# A nanobody against a cyanovirin-N family protein

Target, a cyanovirin-N family protein from an unclassified Rutstroemia (possibly a single domain of it): MSFHASAQDITLQSADRLHLLTANLRKMDGTYSISQLNLDTCIGNNDGNFEWGGENFSHSMPLGEVELVFEGDDHQPILHAFLKKMDGERKEARINLAERIGNEDGKFVFSRLVLFIFV

Starting nanobody: DVQLVESGGGLVHPGGSLRLSCAASGRTSSIISMGWFRQAPGKDREFVAAIMIALGITYYADSVQGRFTISRDNDKNSVYLQMNSLKPEDTAVYYCAAAIGSTVEDSEDDYDYWGRGTQVTVSS

Predicted starting complex, target first:
Amino acid sequence: MSFHASAQDITLQSADRLHLLTANLRKMDGTYSISQLNLDTCIGNNDGNFEWGGENFSHSMPLGEVELVFEGDDHQPILHAFLKKMDGERKEARINLAERIGNEDGKFVFSRLVLFIFV
Amino acid sequence: DVQLVESGGGLVHPGGSLRLSCAASGRTSSIISMGWFRQAPGKDREFVAAIMIALGITYYADSVQGRFTISRDNDKNSVYLQMNSLKPEDTAVYYCAAAIGSTVEDSEDDYDYWGRGTQVTVSS
Repeated sequence: MSFHASAQDITLQSADRLHLLTANLRKMDGTYSISQLNLDTCIGNNDGNFEWGGENFSHSMPLGEVELVFEGDDHQPILHAFLKKMDGERKEARINLAERIGNEDGKFVFSRLVLFIFV
Repeated sequence: DVQLVESGGGLVHPGGSLRLSCAASGRTSSIISMGWFRQAPGKDREFVAAIMIALGITYYADSVQGRFTISRDNDKNSVYLQMNSLKPEDTAVYYCAAAIGSTVEDSEDDYDYWGRGTQVTVSS
């Protein structure tokens, strides 16, 4: 399910206020397809923390204050930002994109947890 | 919400050209891919072309490769389909489609919004 083991050139691209996870994803036939995922469609902000299944996390931070870093021996793709808490202060937040973002035949997919996702 | 309105269809002789337009309105900043599909009478709707909005990368069905060109006008939130060397087999209703989550290519189930279609007829 996780995309990073079957992906090349993983980047975060910002264009016109979009925050696009970008990679060359391996297809079932062994060829690669460049794909992008709008992270604001599947990640939100819960009191200064990234939240899977929410939306519009980037609306809670200054423009351009998000970065993608790679950590550990297998280069886990970590999203890093400073998110606005309910009290107005900002908090450093981190989320491992490999947790819920997968590669389905060369296309990014968001994997919803069964217990939370009914729609 | 996103609304898509196609235009530019019509009647043309074989070998001729048409340019289709798809104007997007509403929450257009969320659109990440746009594409064209077509449906001839009695046939399933089939993929024609797609473009990844941010990167400008394009995809084409084999049957139109080299004859059709998809492009984007960022200033007007519109995409175009330039159709050259038209054949009677290109006769169909052409639909514009848009996706907002991830970039998509030729799978119609992956597109979130659809226009109402515009008729293209290629006949003598």

The site lay mostly on the target's β-strands, around the stretch from S33 to N38. The binder's CDR3 ran alongside it, with G101 and T103 making backbone-to-backbone hydrogen bonds to target N38 and Q36, and S102 resting against target L37 and F108. From CDR1, I32 covered target Q36 to N38, while M52 and L55 of CDR2 met target Q36, with M52 also reaching I34.

All structures and binding effects here were computed, and none is an experimental measurement. Residues are numbered sequentially along each chain, without an antibody scheme. Each trial was compared with the template, meaning the best design up to that point.

## Trial 1: V104→S

The V104→S change was predicted to help binding. This CDR3 valine had only grazed target K107, whereas serine settled against target S35. Binder Y59 also picked up target I34, though binder S102 lost its hold on target F108. A small hydroxyl-bearing side chain probably suited this polar spot better than a branched hydrocarbon. The variant became the template.

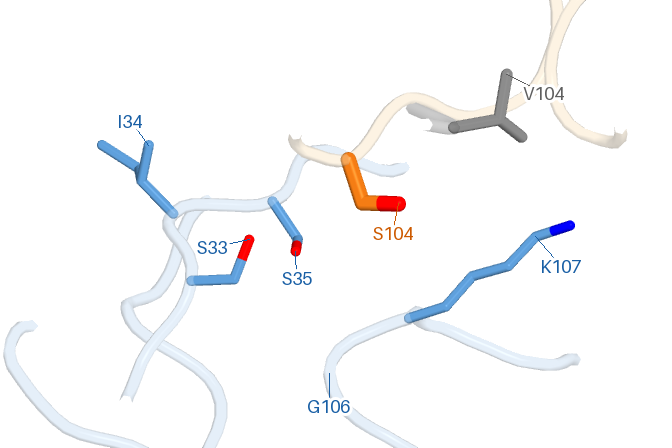
V104→S near target S35, G106 and K107, with the old side chain in gray, the new one in orange and target residues in blue. Here and below, any dashes link polar atoms that lie close in one sampled model; the discussion ignores those that don't recur across predictions.

## Trial 2: S104→E

With S104→E, the nanobody was likely a far poorer binder than the template. Serine had fitted against target S35, but the glutamate variant could not be placed reliably on the target. Its length, or its charge near target D105, may have been responsible. Serine stayed.

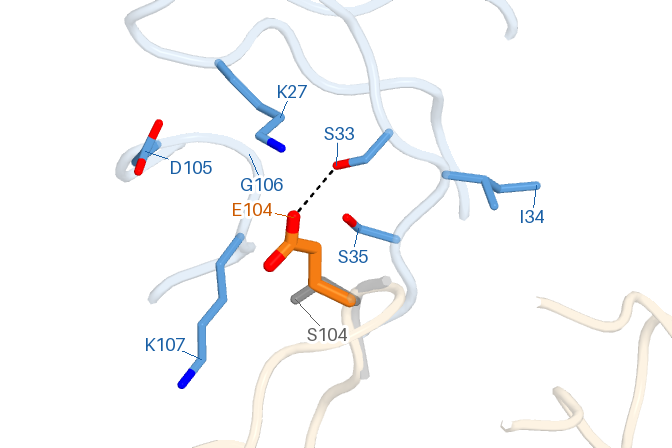
S104→E, with target S33, S35, D105 and K107.

## Trial 3: L55→F/S104→P

The L55→F/S104→P variant was modelled as a much worse binder than the template. Binder L55 had lain across target Q13, I34 and Q36, and S104 against target S35; now no convincing complex emerged. Phenylalanine could have crowded CDR2, or proline could have distorted the CDR3 backbone. The trial could not separate them, and neither was kept.

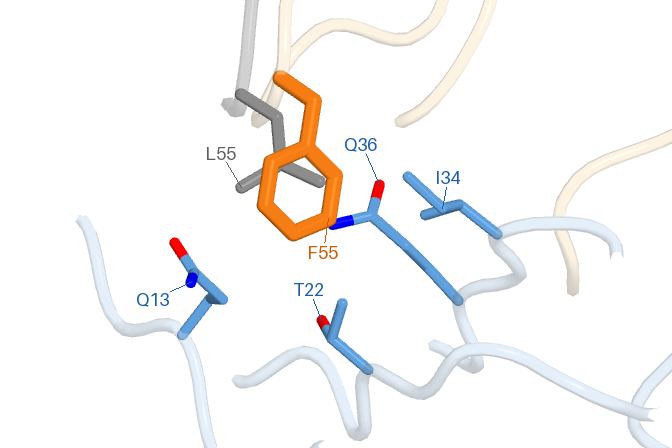
L55→F, with target Q13, T22, I34 and Q36.

## Trial 4: I100→L

After I100→L, the nanobody was expected to bind about as strongly as before. Isoleucine at this CDR3 position had brushed target N38 and T41, and leucine brushed only N38. Elsewhere, binder S107 moved against target K107. Such a peripheral side chain apparently tolerated a swap between isomers, and the template stood.

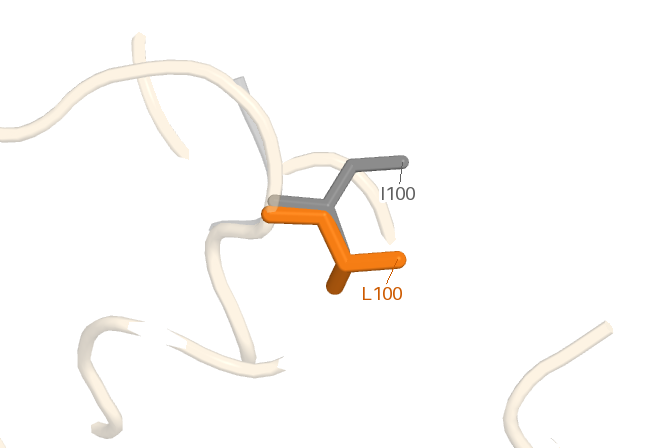
I100→L, with no target residue near enough to be drawn.

## Trial 5: S102→Y/S104→G

For S102→Y/S104→G, predicted affinity worsened. Binder S102 had touched target L37; tyrosine extended to target F108 and V109 and hydrogen-bonded to the backbone of F110. Glycine, however, gave up the contact with target S35. The wider interface shifted too: binder T103 and E105 gained hydrogen bonds, while binder I32, L55 and Y59 lost target L20, Q13 and I34, respectively. The new contacts seemingly did not repay those losses, but neither change could be blamed alone. Both were dropped.

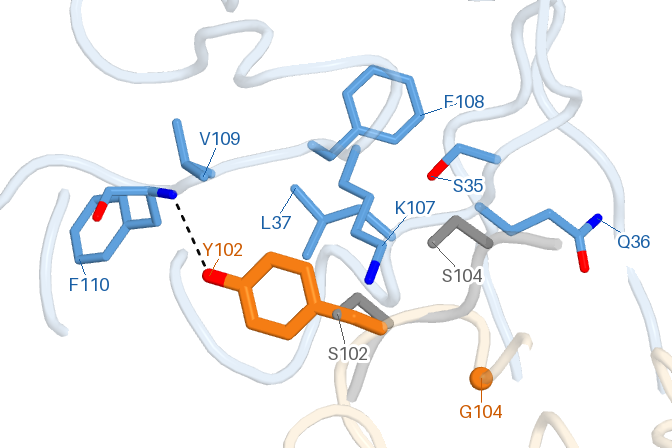
S102→Y/S104→G, with target S35 to L37 and K107 to F110.

## Trial 6: G101→Y

The G101→Y change was computed to be roughly neutral. Tyrosine preserved glycine's backbone hydrogen bond with target N38 and added packing against T41, in a target helix. Binder E105 gained target S33, but binder Y59 let go of target I34. There was evidently room for a side chain here, though the gains and loss may have cancelled. The template kept glycine.

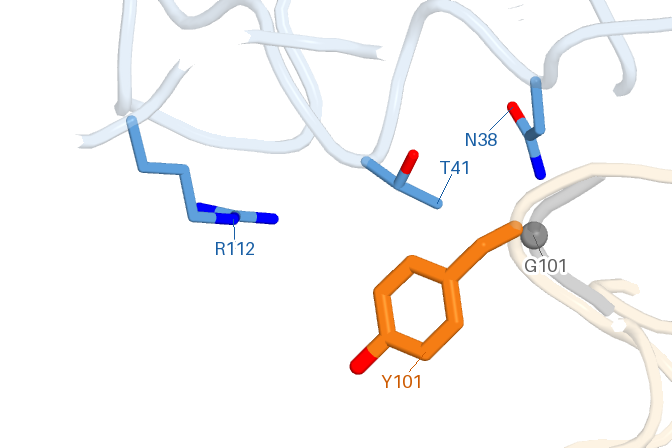
G101→Y, with target N38, T41 and R112.

## Trial 7: I32→V

With I32→V in CDR1, the nanobody was likely a poorer binder than the template. Isoleucine had reached target L18 and L20, whereas valine lay against the polar target N38. Binder Y59 also lost target I34. The extra carbon of isoleucine was probably needed to reach the leucine patch, and I32 was retained.

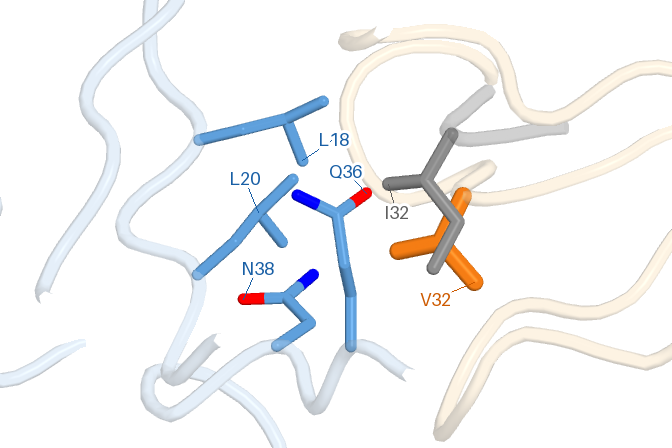
I32→V, with target L18, L20, Q36 and N38.

## Trial 8: S102→W

The S102→W variant was predicted to be a far worse binder than the template. Serine had sat against target L37, and with tryptophan no dependable binding arrangement was found. Tyrosine had been accommodated here, albeit in a double variant predicted to be weaker, so the larger indole may have exceeded the space available. The change was discarded.

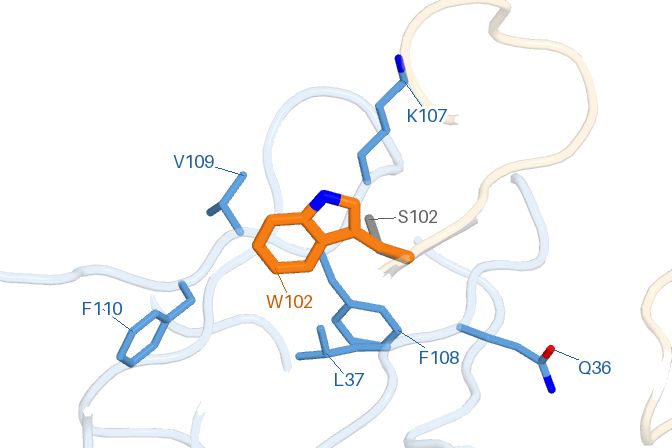
S102→W, with target Q36, L37 and K107 to F110.

## Trial 9: I32→E/G101→K

After I32→E/G101→K, the nanobody was expected to bind much less strongly. The template had I32 on target L18 and L20 and G101 paired with the backbone of target N38; the variant had no trustworthy docked structure. A carboxylate against leucines would be costly, although the lysine could also have contributed. Neither change went forward.

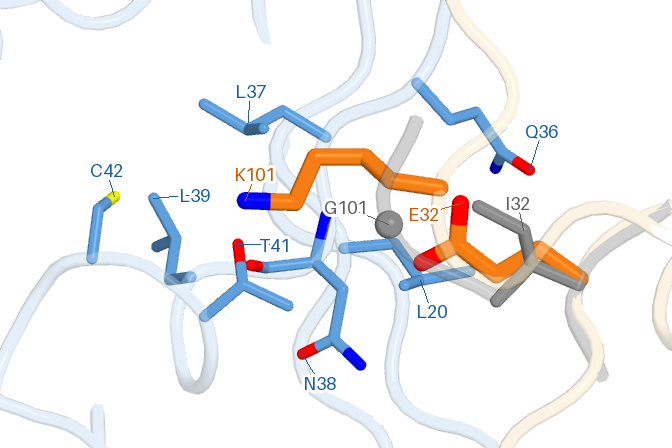
I32→E/G101→K laid onto the earlier design's pose, with target L20, Q36, N38 and T41.

## Trial 10: S104→K

For S104→K, computed affinity fell sharply. In place of serine's contact with target S35, lysine formed a salt bridge with target D105, hydrogen-bonded to its backbone and leaned on target K107. Meanwhile, binder L55 and Y59 both lost target I34. Accommodating the long side chain may have shifted the nanobody, at a cost the salt bridge could not cover. Serine remained.

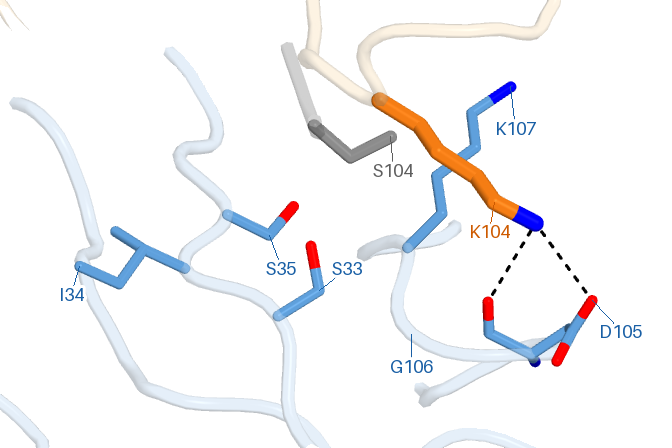
S104→K, with target S35, D105, G106 and K107.

## Trial 11: S107→T

The S107→T change made little difference to predicted binding. This CDR3 serine had only skimmed target K107, and threonine packed against it. An added methyl beside a flexible lysine presumably offered little, and the template was unchanged.

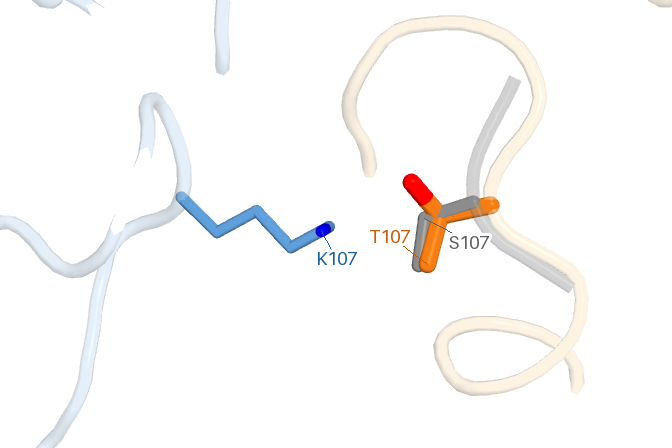
Binder S107→T beside target K107.

## Trial 12: S104→L

With S104→L, the nanobody was likely a much poorer binder than the template. Where serine had nestled against target S35, leucine left the complex without a credible placement. Glutamate, lysine and now uncharged leucine had all fared badly here, which suggested that size mattered more than charge. Serine was kept.

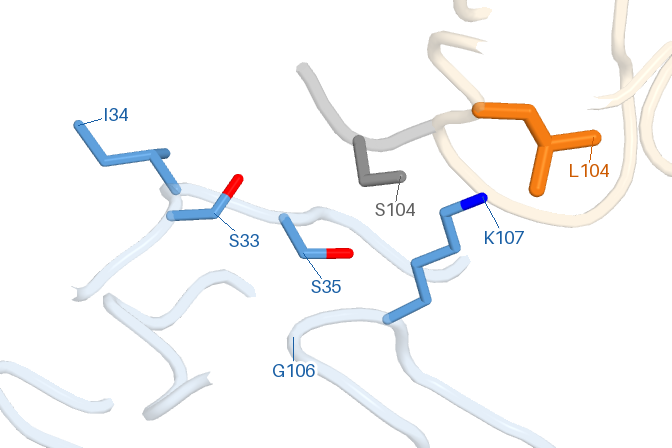
S104→L, with target S33, S35, G106 and K107.

## Trial 13: G101→I

The G101→I variant was modelled as a better binder than the template. Isoleucine kept the backbone hydrogen bond with target N38 and packed against target T41, with no contacts lost elsewhere. Tyrosine had reached T41 too, so that contact alone did not explain the gain. A compact, β-branched residue may have fitted more easily and favored an extended backbone. This became the template.

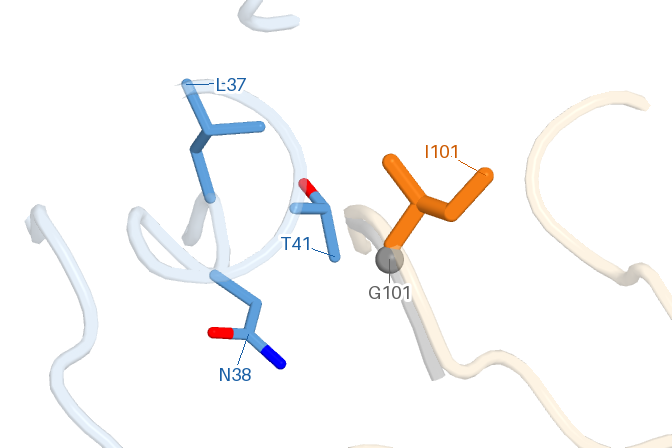
G101→I, with target L37, N38 and T41.

## Trial 14: A54→V/D109→S

After A54→V/D109→S, the nanobody was expected to bind more strongly. In CDR2, alanine had scarcely reached target A15, L20 and Q36, whereas valine packed on A15 and L20. In CDR3, the salt bridge from D109 to target K107 became a serine hydrogen bond, and binder D110 took over the salt bridge. Binder T103 lost its packing on target Q36. Fuller hydrophobic contact, the rearrangement around the lysine, or both could explain the gain. The pair was carried forward.

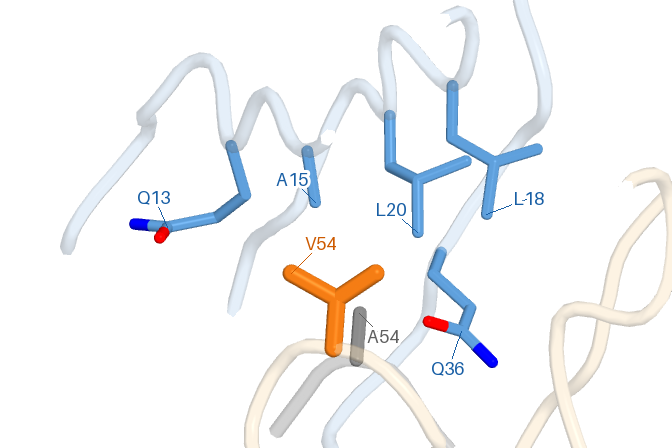
A54→V, with target Q13, A15, L18, L20 and Q36.

## Trial 15: I53→F/E105→D

For I53→F/E105→D, predicted affinity declined. Neither residue at CDR2 position 53 made lasting contact with the target. Binder E105 had packed on target S33, and aspartate hydrogen-bonded to it instead, while the salt bridge from binder D110 to target K107 disappeared. That loss may have mattered, but an indirect effect of phenylalanine could not be excluded. Neither change was kept.

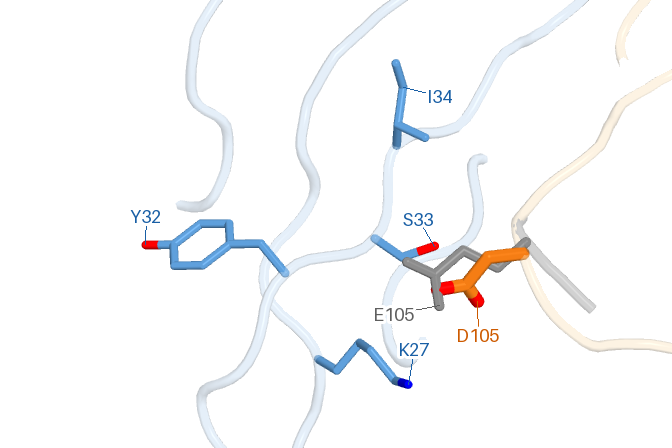
E105→D, with target K27, Y32, S33 and I34.

## The final design

The best design combined A54→V/G101→I/V104→S/D109→S. It was predicted to bind far better than the starting nanobody, and its interface was modelled with confidence.

Final sequence: DVQLVESGGGLVHPGGSLRLSCAASGRTSSIISMGWFRQAPGKDREFVAAIMIVLGITYYADSVQGRFTISRDNDKNSVYLQMNSLKPEDTAVYYCAAAIISTSEDSESDYDYWGRGTQVTVSS

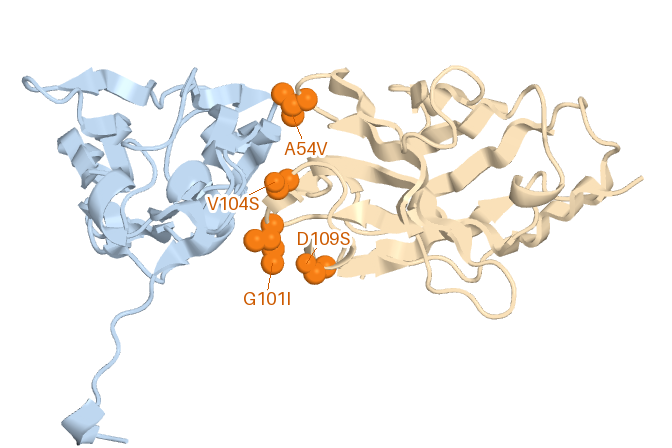
The final complex, with the target in pale blue, the binder in pale orange and side chains that differ from the start as orange spheres.

## What this target wants

The predictions favored a CDR3 paired with the target's backbone, through binder 101 to N38 and binder 103 to Q36. Isoleucine suited 101, packing on target T41, and serine suited 102, against target L37. Position 104 was the most clearly demanding: in the final model its serine hydrogen-bonded to target S33, S35 and the backbone of G106.

Beside this polar core, they favored aliphatic side chains, with binder I32 and V54 covering the patch formed by target A15, L18 and L20. Binder M52 and I57 covered target I34, and L55 lay on target Q13 and T22. Target K107 was met by the hydroxyls of binder S107 and S109 and the carboxylate of D110.

The predictions argued against anything larger than serine at binder 104, tryptophan at 102, and shortening I32. Charge at 32 or 101, phenylalanine at 53 or 55, and aspartate at 105 were suspect only as parts of paired changes. Extra contacts, even a salt bridge, did not raise predicted affinity when they came with lost hydrophobic packing and an oversized side chain.